Reading a minibinder's interface with an XRE-family regulator

The target, a Catenuloplanes transcriptional regulator with an XRE-family helix-turn-helix domain: MEPIVGGSKEAVQVGHVIRTARRARGWSQSRLIDRLRRQAAEEEYRHVLPSDESFKAMVSRWENGHKVPDINYRGLLCRVLAVEPSDLGLGGS

The starting binder, 81 residues long: PTRVERLKAAQESLYEKAKSKGASPEALRRIRALGRRYVRILRARLRAAERRGEDSPENLDLILFNTFMDFRREVEQILAQ

The site on the target comprises E42, E43, Y45, H47, V48, R61, N72 and Y73 in helices, and E44, L49, P50 and D70 in loops. The binder faces it with helices 1 and 3. All structures and binding outcomes here are computed predictions, not measurements. Each round alters the reference, meaning the best design so far.

Where is the variant with K17E, D61Y and R72F predicted to land relative to the reference? Far below it, with no reliable pose. The binder's K17 and R72 form salt bridges with the target's E44 and E43, while its D61 rests against the target's P50. Removing both positive charges and adding a negative one probably suits this acidic stretch badly, though the bulky tyrosine may contribute.

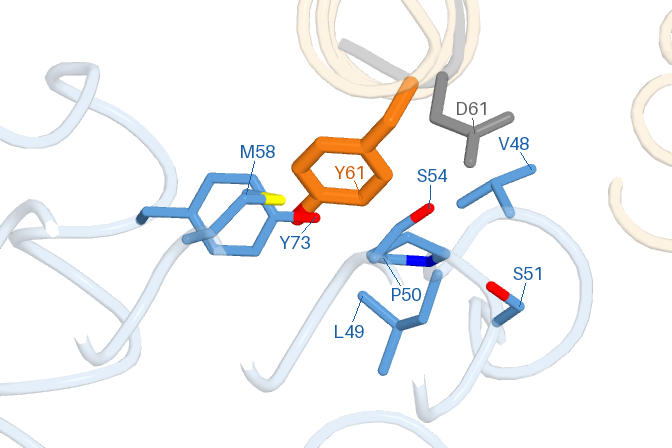
D61Y laid onto the earlier pose near the target's V48, L49 and P50, with the old side chain gray, the new one orange and target residues blue. Here and below, any dashes link polar atoms that lie close in one sampled model; the description keeps to bonds found in a majority of the models.

True or false: the variant with K8E and K17R is predicted to bind less tightly than the reference. False; binding is roughly equal, and the reference stays. Position 8 has no steady contact either way. Arginine at 17 keeps lysine's packing and salt bridge with the target's E44, suggesting that either positive side chain serves.

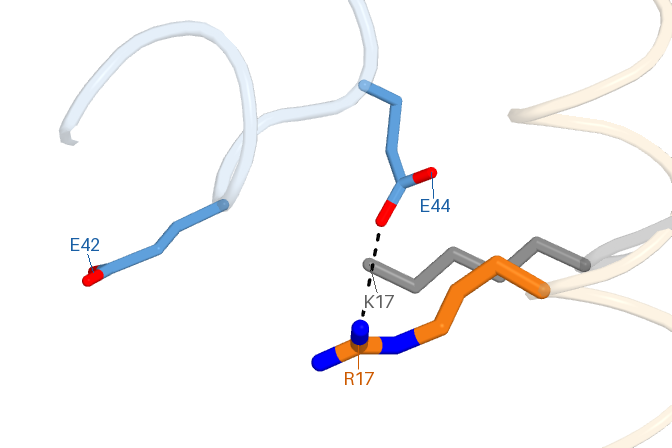
K17R beside the target's E42 and E44.

Is predicted binding better after L7I, or not? Better, yes, and this variant becomes the reference. Leucine at this helix 1 position has no lasting contact, whereas isoleucine grazes the target's V48. So light a touch hardly explains the gain; the branched side chain may also alter the binder's own packing.

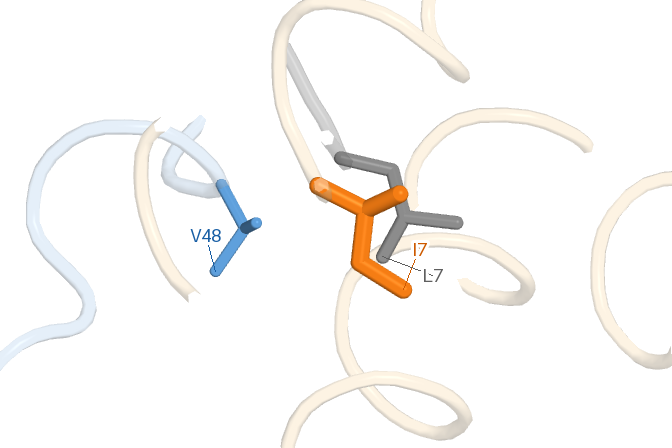
L7I with the target's V48.

Do K17E, E58R and L62N undermine what the reference is predicted to do well? Yes, severely, leaving no trustworthy pose. In the reference, K17 pairs with the target's E44 and hydrogen-bonds to its E42 backbone. On helix 3, E58 pairs with the target's R61, and L62 lies against the target's D70. Both reversals put like charges where salt bridges stood, and asparagine offers less nonpolar surface than leucine, so any of the changes could be responsible.

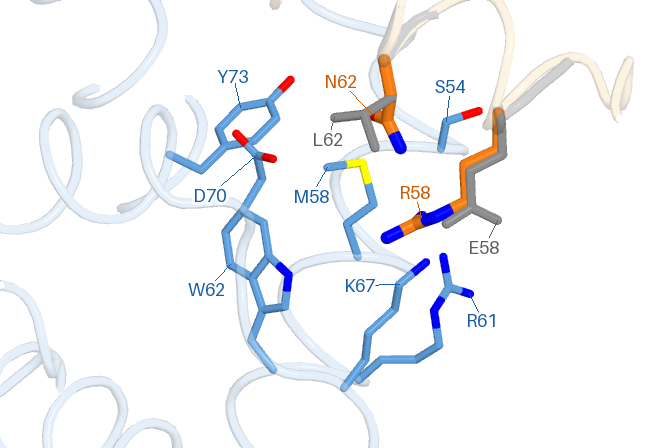
E58R and L62N laid onto the earlier pose near the target's R61, D70 and Y73.

Do R6E and F65Y compromise predicted recognition of the target? Yes, badly, and the binder cannot be placed with confidence. Its R6 donates hydrogen bonds to the backbone of the target's H47 and L49, which glutamate cannot do. Its F65 nestles among the target's Y45, V48, L49, N72 and Y73, where an added hydroxyl might lack room or a partner.

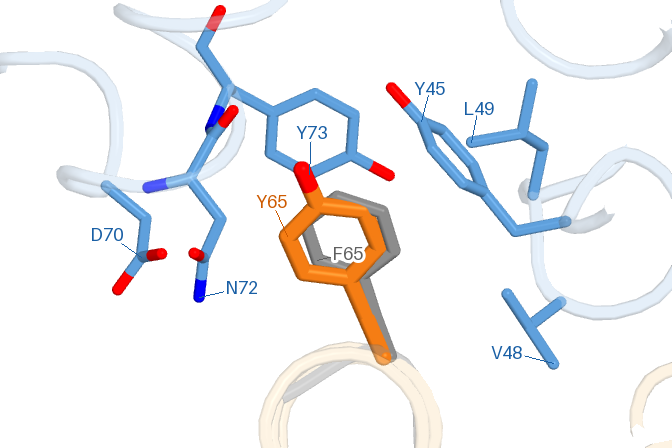
F65Y laid onto the earlier pose among the target's Y45, L49, N72 and Y73.

Do S13N, L64F and R72I improve predicted binding? No, they make it much worse, and no dependable pose emerges. The binder's S13 hydrogen-bonds to the target's E44, L64 meets its V48, and R72 engages both the charge and the backbone of its E43 while leaning on its Y45. Isoleucine cannot supply those polar bonds, and the larger residues at 13 and 64 may crowd their partners.

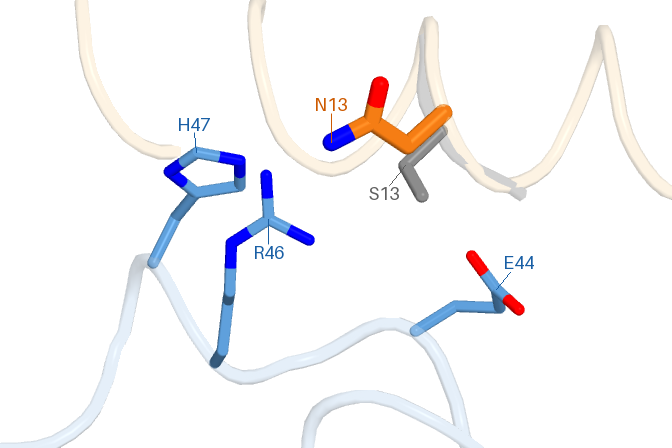
S13N laid onto the earlier pose near the target's E44, R46 and H47.

Where does the variant with L14F and E76F land in the predictions, relative to the reference? Above it, and both changes are carried forward. Phenylalanine at 14 rests against the target's E44 as leucine does, perhaps covering more of that side chain's nonpolar stem. Position 76 makes no steady contact before or after. The contacts do not reveal which change helps.

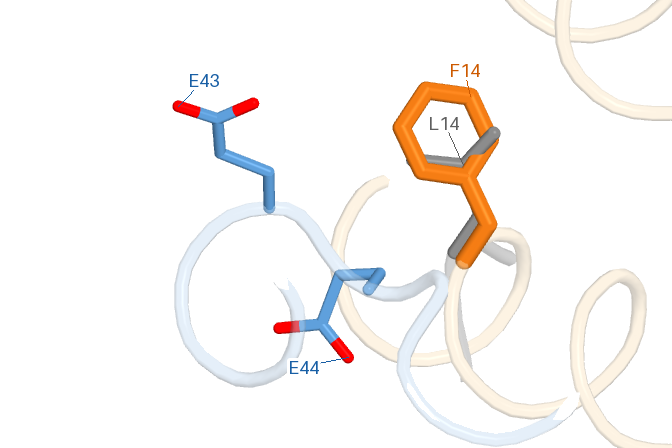
L14F beside the target's E43 and E44.

True or false: the variant with F14N, K17L and F68Y is expected to bind less tightly than the reference. True, much less tightly. The binder's N14 and Y68 both gain hydrogen bonds to the target's E44, and Y68 still lies against the target's Y45 and V48. But L17 only brushes E44, giving up the salt bridge and the bond to the target's E42 backbone, and the binder's S13 trades its hydrogen bond for simple contact. New neutral hydrogen bonds apparently do not repay these losses.

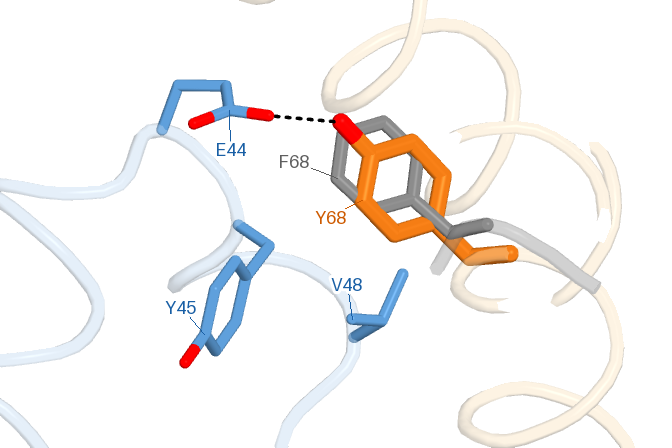
F68Y with the target's E44, Y45 and V48.

Is modelled binding better after F14S, F65M and N66E, or not? Not; it is far worse. Serine at 14 scarcely reaches the target's E44, and the binder's S13 loses its bond there. Methionine at 65 keeps most of phenylalanine's neighbors but swaps the target's L49 for V48, and the binder's R6 gains contact with the target's H47. N66, which hydrogen-bonds to the target's D70 and N72, gives way to a negative charge close to D70. That repulsion is a plausible culprit, though it is not tested alone.

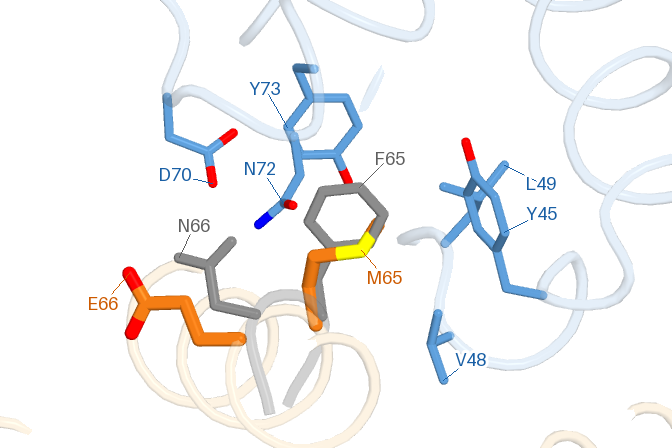
F65M and N66E near the target's Y45, L49, D70 and N72.

Do I7V, L64P and F65A undermine the reference's predicted hold on the target? Yes, greatly, with no credible pose remaining. I7 skims the target's V48 and L64 sits against it, while F65 spans the target's Y45, L49, N72 and Y73. Alanine removes that ring, and proline is likely to distort helix 3, so little can be concluded about the milder valine change.

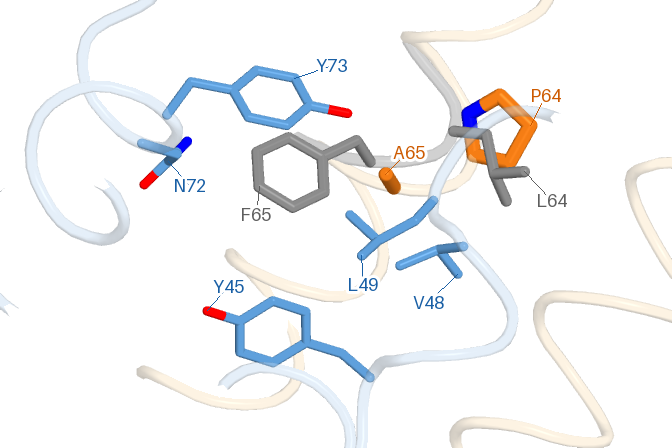
F65A and L64P laid onto the earlier pose near the target's Y45, V48 and Y73.

Do R6L and L62A compromise recognition in the prediction? Yes, recognition is weaker. Leucine at 6 only grazes the target's H47 and V48, in place of arginine's backbone hydrogen bonds. Alanine at 62 loses leucine's contact with the target's D70 and Y73. A salt bridge appears between the binder's E58 and the target's R61, but seemingly cannot make up the difference.

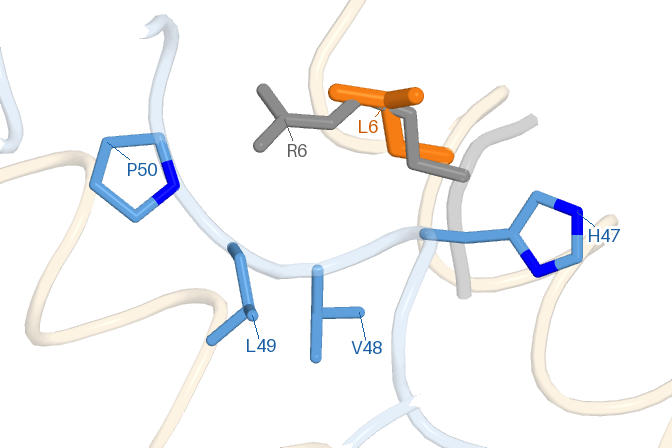
R6L beside the target's H47, V48, L49 and P50.

Do E12Q, K19R and F68M improve predicted binding? Yes, by a large margin, and the new reference keeps all three. Positions 12 and 19 on helix 1 have no steady target contact in either form. On helix 3, methionine at 68 meets the target's Y45 and V48 just as phenylalanine does. Its flexible chain may fit better, or removing E12's negative charge may help near an acidic site, but the unchanged partners leave the cause open.

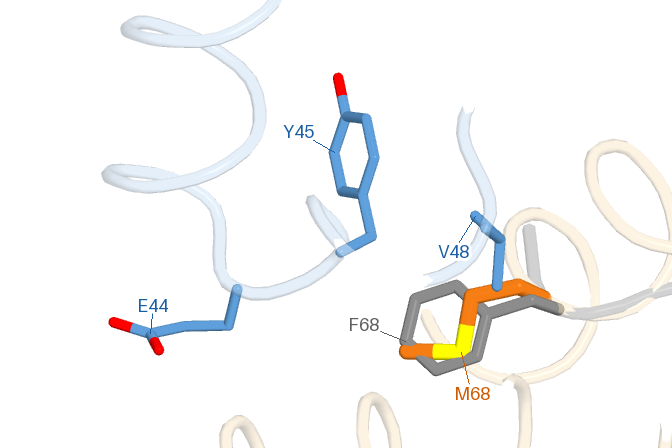
F68M with the target's E44, Y45 and V48.

Where is the D61M variant predicted to land relative to the reference? Far below it, without a reliable pose. The binder's D61 touches the target's V48 and P50 only lightly, so the contacts do not explain a drop this large, particularly since methionine would seem to suit such nonpolar neighbors.

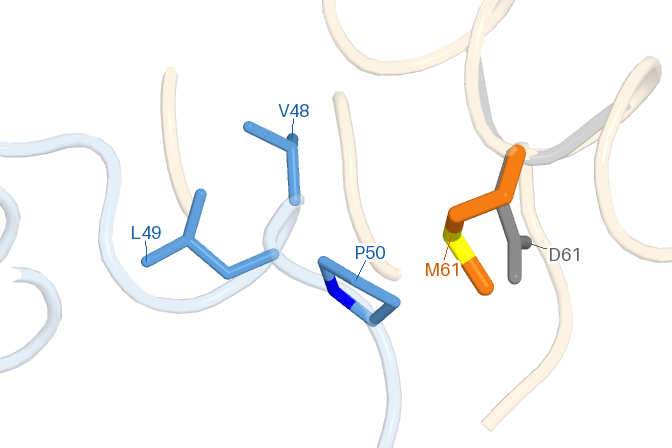
D61M laid onto the earlier pose near the target's V48, L49 and P50.

True or false: the M69E variant is predicted to bind less tightly than the reference. True, by a wide margin, and its placement is uncertain. The binder's M69 lies against the target's Y45 and N72. Glutamate would put a charge against that tyrosine ring, probably paying to shed water without gaining a positive partner.

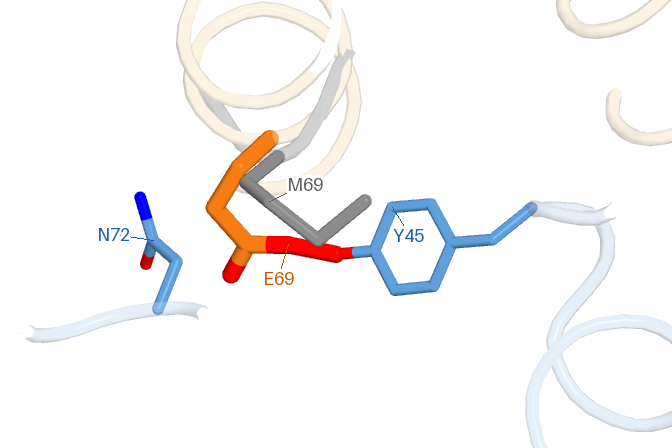
M69E with the target's Y45 and N72.

Is predicted binding better after A9K and F14H, or not? Not; it is much worse, with no convincing pose. The small A9 sits against the target's H47, where lysine may not fit. Histidine at 14 keeps a ring but is smaller and more polar than the phenylalanine lying on the target's E44. Their effects cannot be separated.

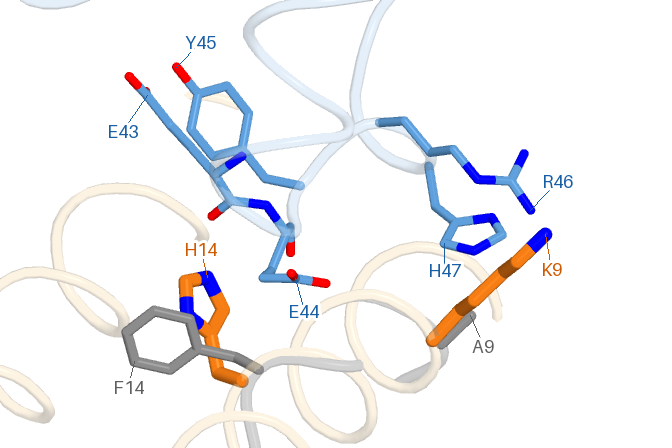
F14H and A9K laid onto the earlier pose near the target's E44 and H47.

Does D61G undermine the reference's predicted binding? Yes, heavily, and the pose is no longer dependable. Glycine removes the light contact with the target's V48 and P50 and may loosen helix 3. Since methionine also fares badly here, crowding alone is an unlikely explanation; aspartate's charge or its role within the binder may matter.

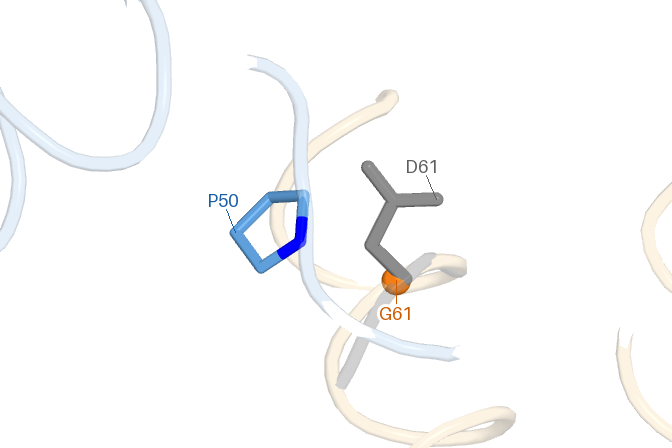
D61G laid onto the earlier pose near the target's P50.

Do S13T, K17H and R72M compromise modelled recognition? Yes, severely, leaving the binder's position unresolved. Threonine retains the hydroxyl that S13 offers the target's E44, but adds bulk. Histidine is shorter than K17 and mostly uncharged, so it is unlikely to keep the bonds to the target's E44 and E42. Methionine could cover the target's Y45 as the binder's R72 does, but cannot replace its hydrogen bond to the target's E43 backbone.

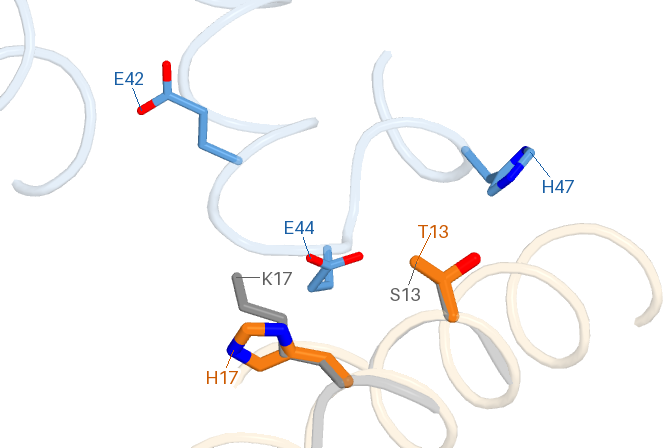
K17H and S13T laid onto the earlier pose near the target's E42, E44 and H47.

Does L64E improve predicted binding? No, it makes binding far worse, and no firm pose is found. The binder's L64 rests on the target's V48, a hydrophobic pairing. Valine offers nothing to stabilize a carboxylate, which probably accounts for the loss.

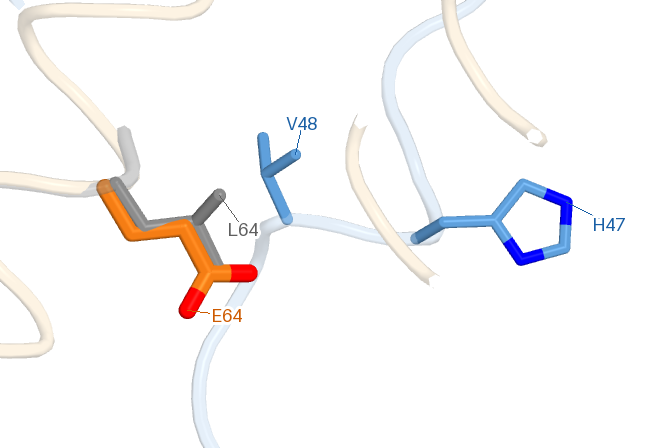
L64E laid onto the earlier pose near the target's H47 and V48.

Where does the F14L variant land in the predictions, relative to the reference? Far below it, with no trustworthy pose. This change isolates the phenylalanine against the target's E44 and shows that the current design depends on it. Yet leucine makes that same contact in earlier designs, so the need for the larger ring appears to depend on the other changes made since.

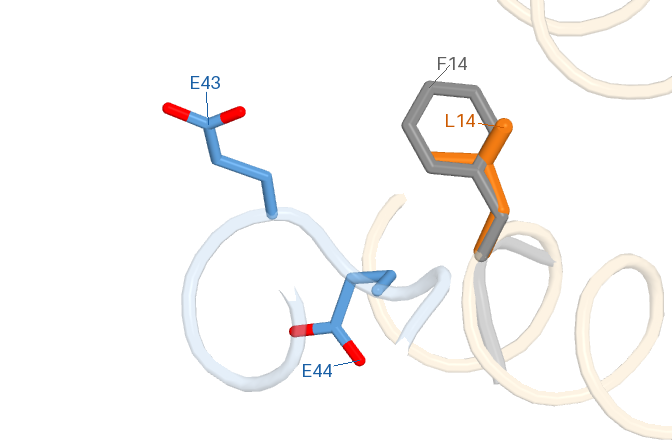
F14L laid onto the earlier pose near the target's E43 and E44.

The best design overall is the one from round 12, carrying L7I, E12Q, L14F, K19R, F68M and E76F. It has a confidently modelled interface and is predicted to bind far better than the start.

Its sequence: PTRVERIKAAQQSFYEKARSKGASPEALRRIRALGRRYVRILRARLRAAERRGEDSPENLDLILFNTMMDFRREVFQILAQ

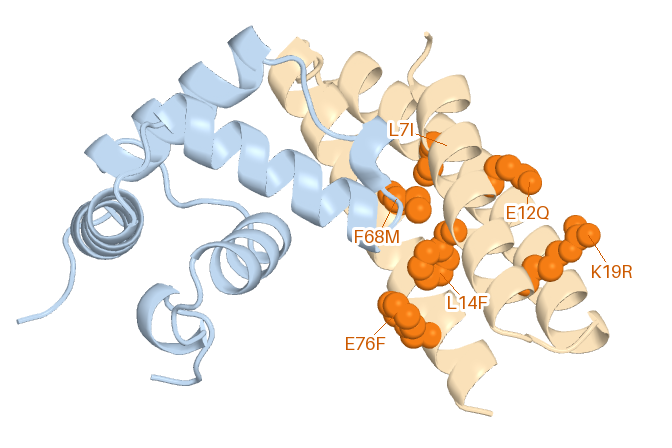
The whole final complex, with the target pale blue, the binder pale orange and side chains that differ from the start as orange spheres.

Against this target, the predictions favor a nonpolar patch on the binder's helix 3, flanked by positive and hydrogen-bonding side chains. L64, F65, M68 and M69 cover the surface around the target's Y45 and V48, and L62 reaches its D70 and Y73. The binder's N66 bonds to the target's D70 and N72, its R73 to the target's N72, and its R72 to the target's E43 backbone.

On helix 1, the favored arrangement surrounds the target's E44 with serine at 13, phenylalanine at 14 and lysine or arginine at 17. It keeps R6 for the target's H47 and L49 backbone, a small residue at 9 and isoleucine at 7. Many of these preferences come from grouped changes and remain tentative.

The clearest warnings come from single changes: the predictions disfavor glutamate at the binder's 64 or 69, a return to leucine at 14, and methionine or glycine in place of D61, despite its slight contact. They also suggest avoiding negative charge opposite the target's E44 and D70, and proline within helix 3.